Client: The target is a putative bacterial pterin-4-alpha-carbinolamine dehydratase.

Target sequence: MSQPLSPHQIEEALAGLPGWKVEADALVKSFKFNHFAEALSFIVRLGIECERHDHHPHLTNVWNKVELRFNTHDAGGKITAKDVKMAEAVEHFNWLKS

Starting minibinder: DNGMKIKSVMDGNKITIALYLDEDNLALFADVYFESGDTIDIDYDLYDDDDYGDISEETLDRKLDEFAKKVADATVKKLRQ

Predicted complex (target, then binder):
């Protein structure tokens, strides 16, 4: 049973999540890759991680661009710690490290 | 519940990727379905002779990255045919 995060808790979480923002009660980030193959490999890696955590985003992919939107429908479509945990996991993917 | 399905659209080409983790054999599988009716199957072993018991998180991450790239590369190669 997931609890919605307060605005303060969300702001604190965003301090550790570069490029993520809150939009319409979701944690949102857009990614641009060098080409479609790279975007697709990122999506497959994300899919594995989502299965490991049993938590999935709304995902949009157009060619080399991917948008992720995380919220928790069991919490009234609000942002919870599950969403933050997933965003943190995404940020540790090797595709995103400089 | 035997996996996750990813649906992607590229220039009107719908691609469905079904991902499976076989925990008993420490293996990953992906079945990729194309609108043509063609399919490709990709498998990847998480276990090797250097791993005894549980693999480290770092090793698991590396293997998951390799699998993801293998699936993506095979999918794109098929689409370019």
């Amino acid at each position: 049973m997931s609890q919605p995060l307060s605005p303060h808790q969300i702001e604190e979480a965003l301090a550790g999540l570069p490029g993520w923002k809150v939009e319409a009660d979701a944690l949102v980030k857009s990614f641009k890759f060098n080409h479609f193959a790279e975007a697709l490999s990122f999506i497959v890696r994300l899919g594995i991680e989502c299965e490991r955590h049993d938590h999935h985003p709304h995902l949009t992919n157009v060619w080399n661009k991917v948008e992720l939107r995380f919220n928790t429908h069991d919490a009234g479509g609000k942002i919870t710690a599950k969403d933050v945990k997933m965003a943190e996991a995404v940020e540790h993917f090797n595709w995103l490290k400089s | 519940d035997n996996g996750m399905k990813i649906k992607s659209v590229m220039d009107g080409n719908k691609i469905t990727i079904a991902l499976y983790l076989d925990e008993d054999n420490l293996a990953l599988f992906a079945d990729v379905y194309f609108e043509s009716g063609d399919t490709i199957d990709i498998d990847y072993d998480l276990y090797d002779d250097d791993d005894y018991g549980d693999i480290s998180e770092e090793t698991l991450d590396r293997k998951l990255d390799e699998f993801a790239k293998k699936v993506a590369d095979a999918t794109v190669k098929k689409l370019r045919q």

Consultant: All structures and binding effects discussed here are computed predictions, not measurements.

Client: Does M to V at position 10, in the binder's first strand, strengthen binding?

Consultant: No, predicted binding gets weaker. M10 rests against the target's F36 and W63, whereas valine reaches only F36. Methionine's length probably lets it span both aromatic rings. The starting design remains our template, the best so far and the basis for the next substitution.

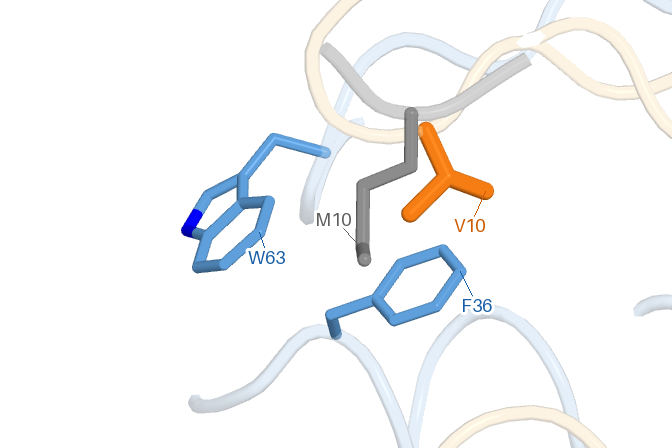
M to V at position 10 beside target F36 and W63, with the old side chain gray, the new one orange and target residues blue. In every panel, a dashed line is a polar contact in that particular model; only those that persist from model to model count as bonds in the text.

Client: How does L to F at position 64, in the binder's helix, compare with the template?

Consultant: It probably outperforms it. Both side chains lie against target R45, I48 and R52, but the larger ring may better cover the isoleucine and the arginines' hydrocarbon stems. Elsewhere, binder M4 picks up target C50, and binder L28 meets target I48. F64 joins the template.

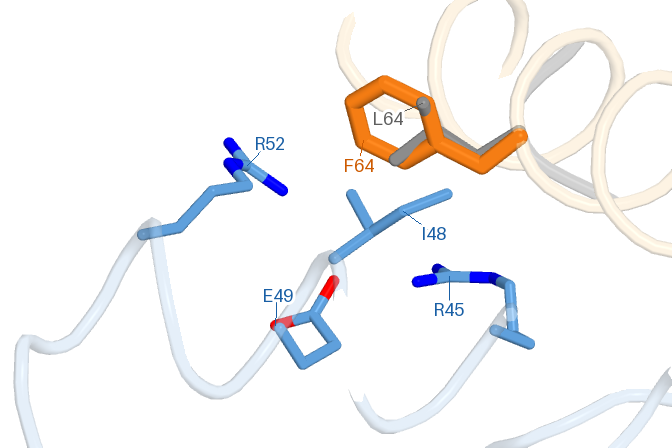
L to F at position 64, with target R45, I48, E49 and R52.

Client: Is the variant with D to M at position 65, next along the helix, likely to gain or lose affinity?

Consultant: Likely neither; predicted affinity holds. D65 forms a salt bridge with target R45, hydrogen-bonds to N94 and touches W95. Methionine keeps only the W95 contact, where nonpolar packing may offset the lost polar bonds. The template keeps D65.

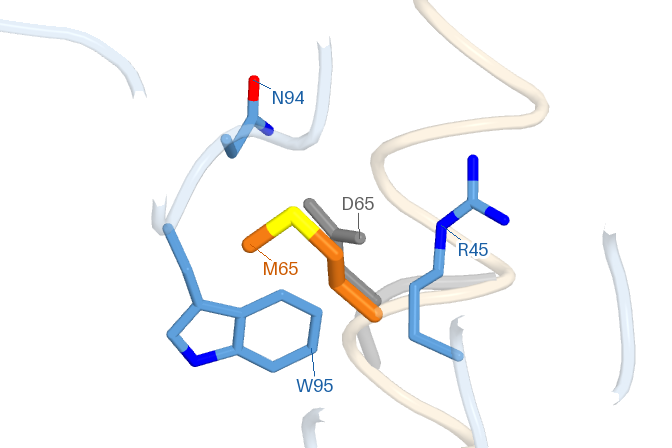
D to M at position 65, with target R45, N94 and W95.

Client: Does M to F at position 4, in the first strand, damage binding?

Consultant: It does; predicted binding suffers badly. M4 fits against target G47, C50, E51 and H56. The variant cannot be placed reliably on the target, so its contacts are unknown. Perhaps a rigid ring cannot follow a surface that flexible methionine can. M4 stays.

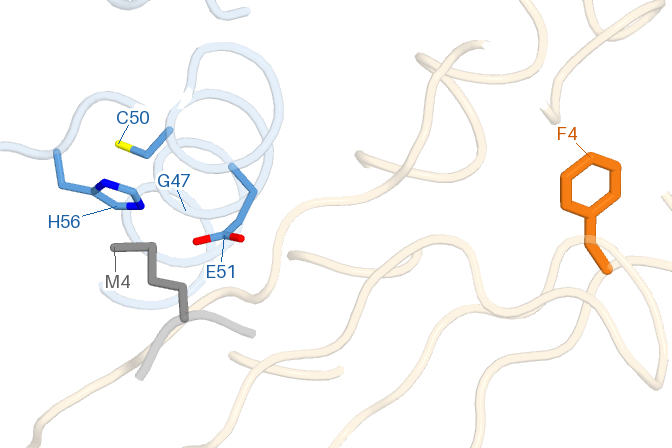
M to F at position 4, with the variant laid onto the earlier design's pose beside target G47, C50, E51 and H56.

Client: What is your verdict on S to V at position 8, in the same strand?

Consultant: Unfavourable; modelled binding goes down. Serine hydrogen-bonds to target N61. Valine has no hydroxyl and leans on target F36 instead, apparently a poor exchange. Binder M4 and I15 also lose touch with target C50 and L40, respectively. S8 stays.

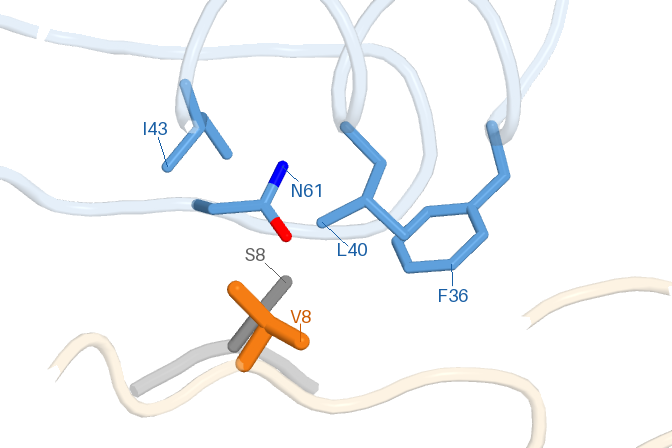
S to V at position 8, with target F36, L40, I43 and N61.

Client: Does L to K at position 19, in the second strand, strengthen binding?

Consultant: No, binding is predicted to weaken. Leucine sits against target V44 and G47. Lysine keeps both, adds I48 and hydrogen-bonds to the G47 backbone. The cost of pulling a charge out of water onto this nonpolar patch probably outweighs those additions. L19 stays.

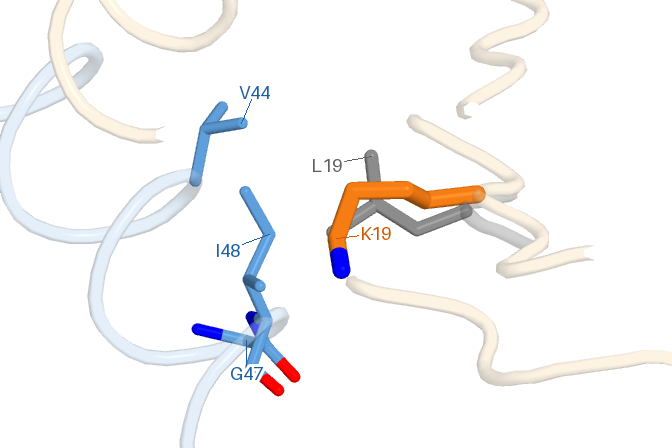
L to K at position 19, with target V44, G47 and I48.

Client: How does L to V at position 28, in the third strand, compare with the template?

Consultant: It probably outperforms it. Both residues touch target I48, so the contacts don't explain the gain. Valine's branched side chain generally suits strands and may steady the binder's sheet. V28 is carried forward with F64.

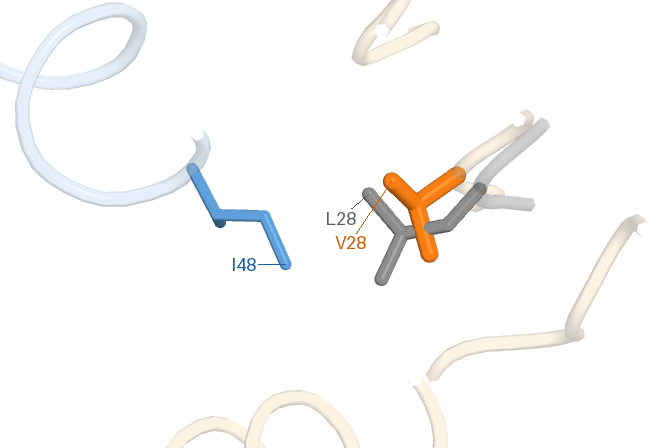
L to V at position 28, with target I48.

Client: Is the variant with S to A at position 8 likely to gain or lose affinity?

Consultant: It is expected to lose affinity. In this template, S8 touches target F36 and hydrogen-bonds to N61, while alanine only grazes F36, L40 and N61. Valine and alanine both remove the hydroxyl and both fare worse, which suggests that the hydrogen bond matters. S8 stays.

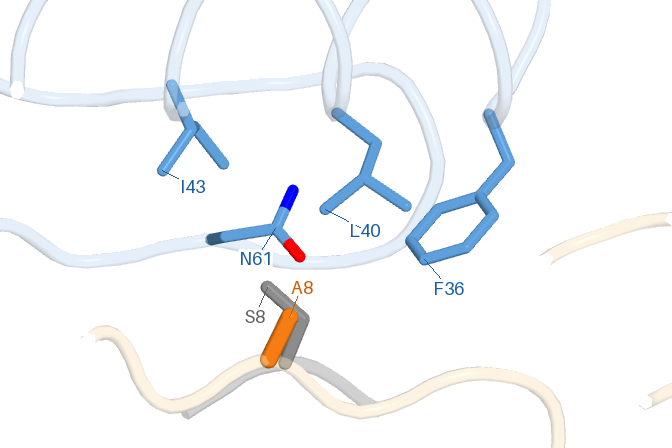
S to A at position 8, with target F36, L40, I43 and N61.

Client: Does D to E at position 24, in a binder loop, damage binding?

Consultant: It does; computed binding falls sharply. Neither residue has a lasting contact with the target, so direct contacts don't explain it. Binder A68 and K69 both lose target W95, which may reflect an indirect change in the binder's shape or seating. D24 stays.

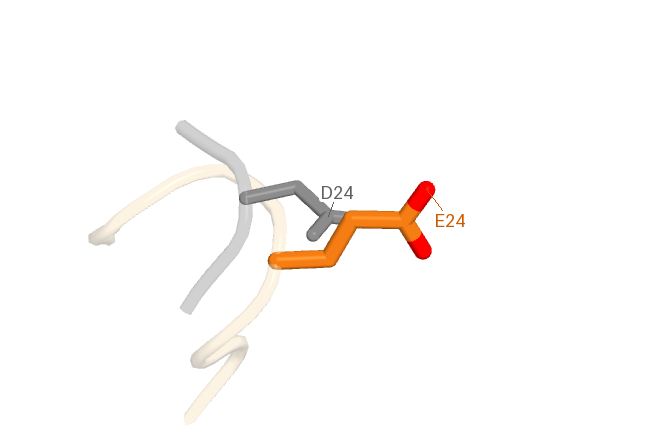
D to E at position 24, with no target residue near enough to draw.

Client: What is your verdict on D to S at position 1, the binder's N-terminus?

Consultant: Neutral; predicted binding is flat. Neither side chain settles against the target, so the charge here seems dispensable. The template is unchanged.

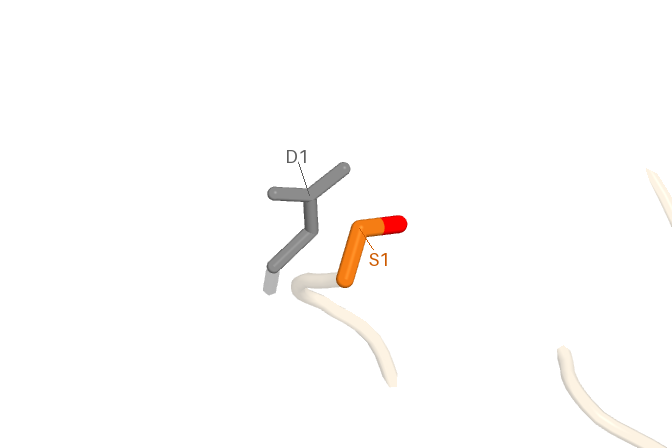
D to S at position 1, with no target residue near enough to draw.

Client: Does E to Y at position 57, in the helix, strengthen binding?

Consultant: No, predicted binding gets much weaker. E57 forms a salt bridge with target R52, while uncharged tyrosine finds no stable partner. Binder D61 also ends up near the like-charged target E49, and binder A68 and K69 lose target W95. The bridge may help position the whole helix. E57 stays.

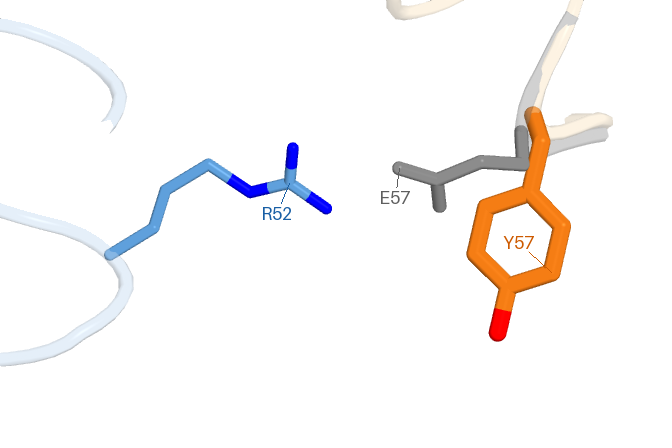
E to Y at position 57, with target R52.

Client: How does A to M at position 72, further along the helix, compare with the template?

Consultant: It probably underperforms it by a wide margin. Alanine nestles against target L40 and S41. Methionine also reaches A37, but binder I15 and I17 lose target L40, and binder K69 loses target W95. The extra bulk may wedge the surfaces apart. A72 stays.

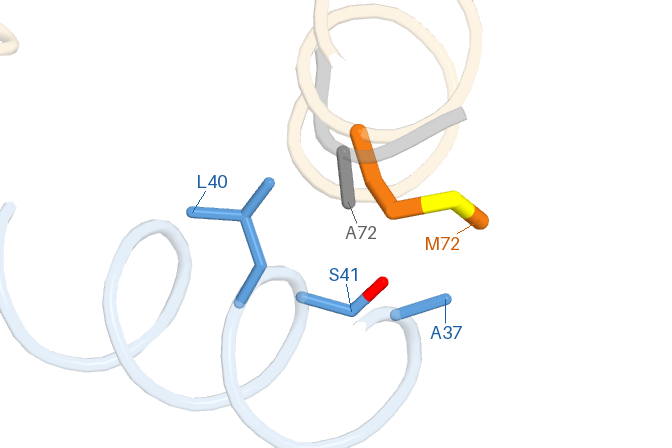
A to M at position 72, with target A37, L40 and S41.

Client: Is the variant with L to H at position 79, near the helix's end, likely to gain or lose affinity?

Consultant: A loss is predicted. Leucine just brushes target F36, while histidine makes no persistent contact, and binder K69 loses target W95. A nonpolar residue may suit this edge better, though so faint a contact explains little. L79 stays.

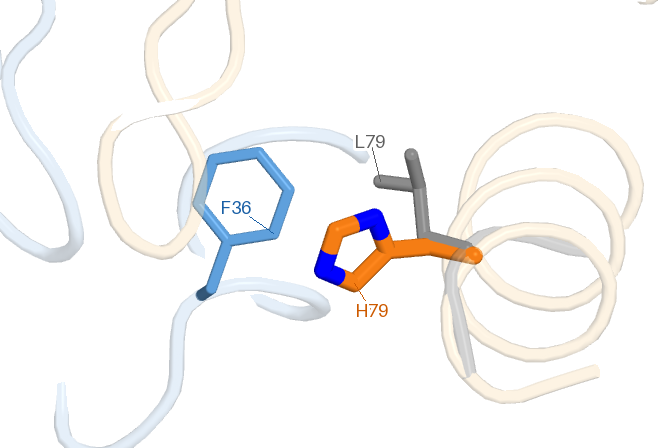
L to H at position 79, with target F36.

Client: Does T to S at position 75, one helical turn earlier, damage binding?

Consultant: It doesn't; modelled binding is stable. Threonine rests on target L40, which serine, lacking the methyl group, only skims. Binder S8 gains packing against target N61, while binder K69 loses target W95. The methyl seems to matter little, and the template keeps T75.

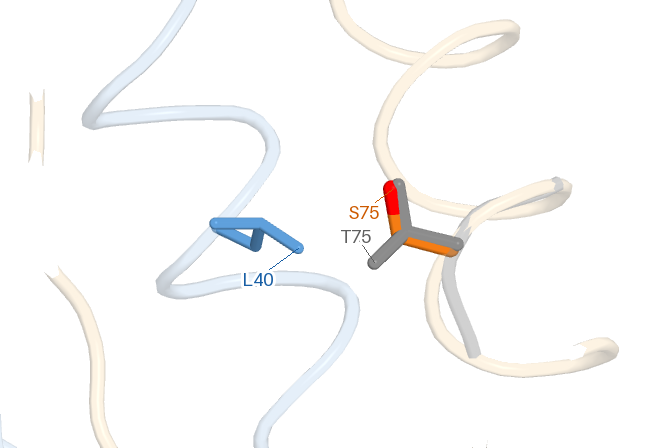
T to S at position 75, with target L40.

Client: What is your verdict on D to Y at position 61, also in the helix?

Consultant: Unfavourable; predicted binding goes down. The salt bridge to target R45 gives way to glancing contacts with R45 and R52. Binder E57 also loses its bridge to target R52, and binder D65 its hydrogen bond to target N94. A bulky neutral ring seems to unsettle this polar network. D61 stays.

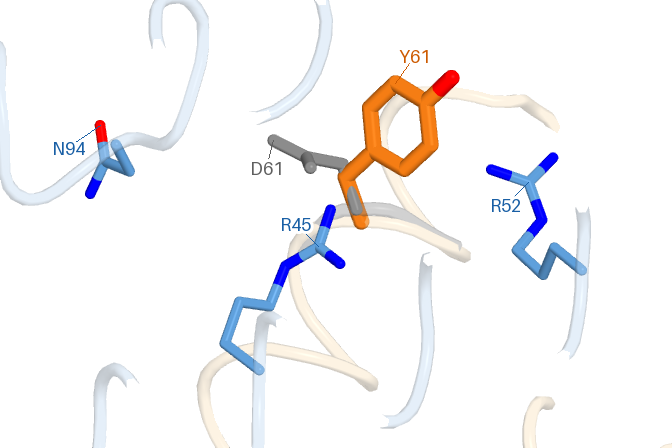
D to Y at position 61, with target R45, R52 and N94.

Client: Does D to R at position 11, in the loop after the first strand, strengthen binding?

Consultant: No, computed binding stays about the same. Both residues lie against target W63, so that contact appears indifferent to the sign of the charge. The template keeps D11.

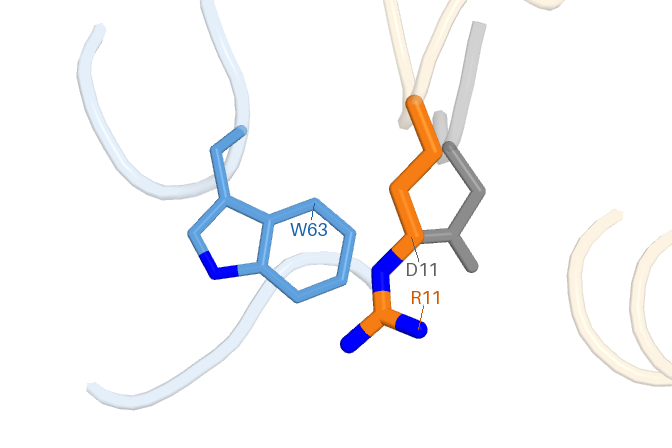
D to R at position 11, with target W63.

Client: How does M to V at position 4 compare with the template?

Consultant: It probably underperforms it. M4 touches target G47, E51 and H56, with a backbone hydrogen bond to E51. Valine retains only the packing against E51, and binder I15 loses target L40. Valine seems too short, where phenylalanine may be too bulky or rigid. M4 stays.

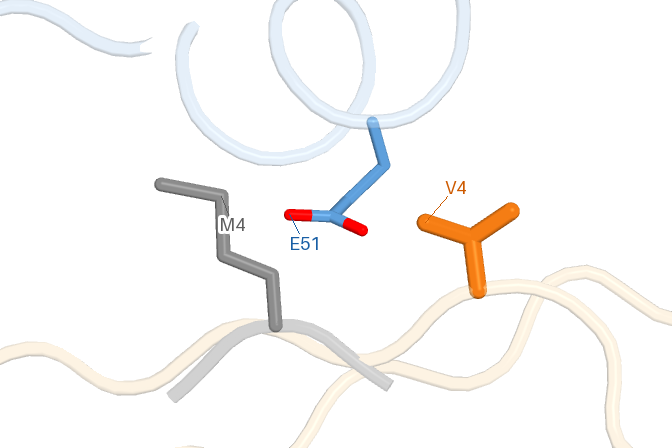
M to V at position 4 beside target E51, with the old binder laid onto the new pose.

Client: Which design is best overall?

Consultant: The one with L to F at position 64 and L to V at position 28. It is predicted to bind better than the starting design, and its interface is modelled with confidence.

Final sequence: DNGMKIKSVMDGNKITIALYLDEDNLAVFADVYFESGDTIDIDYDLYDDDDYGDISEETLDRKFDEFAKKVADATVKKLRQ

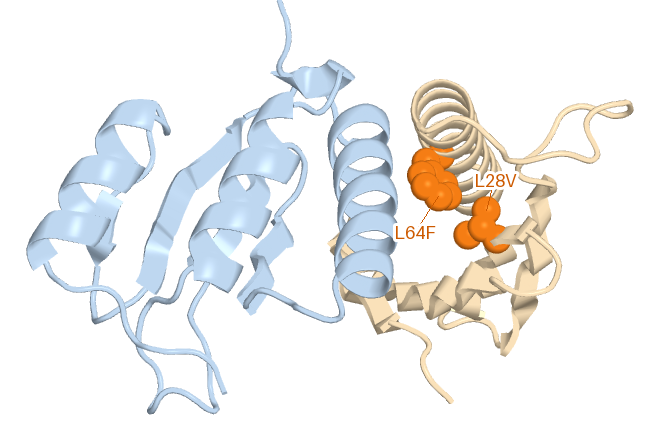
The final complex, with the target pale blue, the binder pale orange and the substituted side chains, F64 and V28, as orange spheres.

Client: What does this target want from a binder?

Consultant: The predictions favour nonpolar cover for the target's helical face along F36, L40, I43, V44 and I48. The binder's strands supply I6, I15, I17, L19 and V28, and its helix supplies F64, F67, A68, V71 and V76, though most of these are judged from contacts alone. Size appears to matter: an aromatic ring at 64, compact valine at 28, long flexible methionines at 4 and 10, and a small residue at 72.

Around that core, they favour a hydroxyl at binder position 8 for target N61, and acidic residues at 57 and 61 for target R52 and R45. Binder positions 1, 11, 65 and 75 tolerate the substitutions tried. The predictions argue against lysine at 19, bulk at 72, a ring at 4 and tyrosine in place of the acids at 57 or 61. They also favour keeping binder D24 and L79, despite their having little or no contact with the target.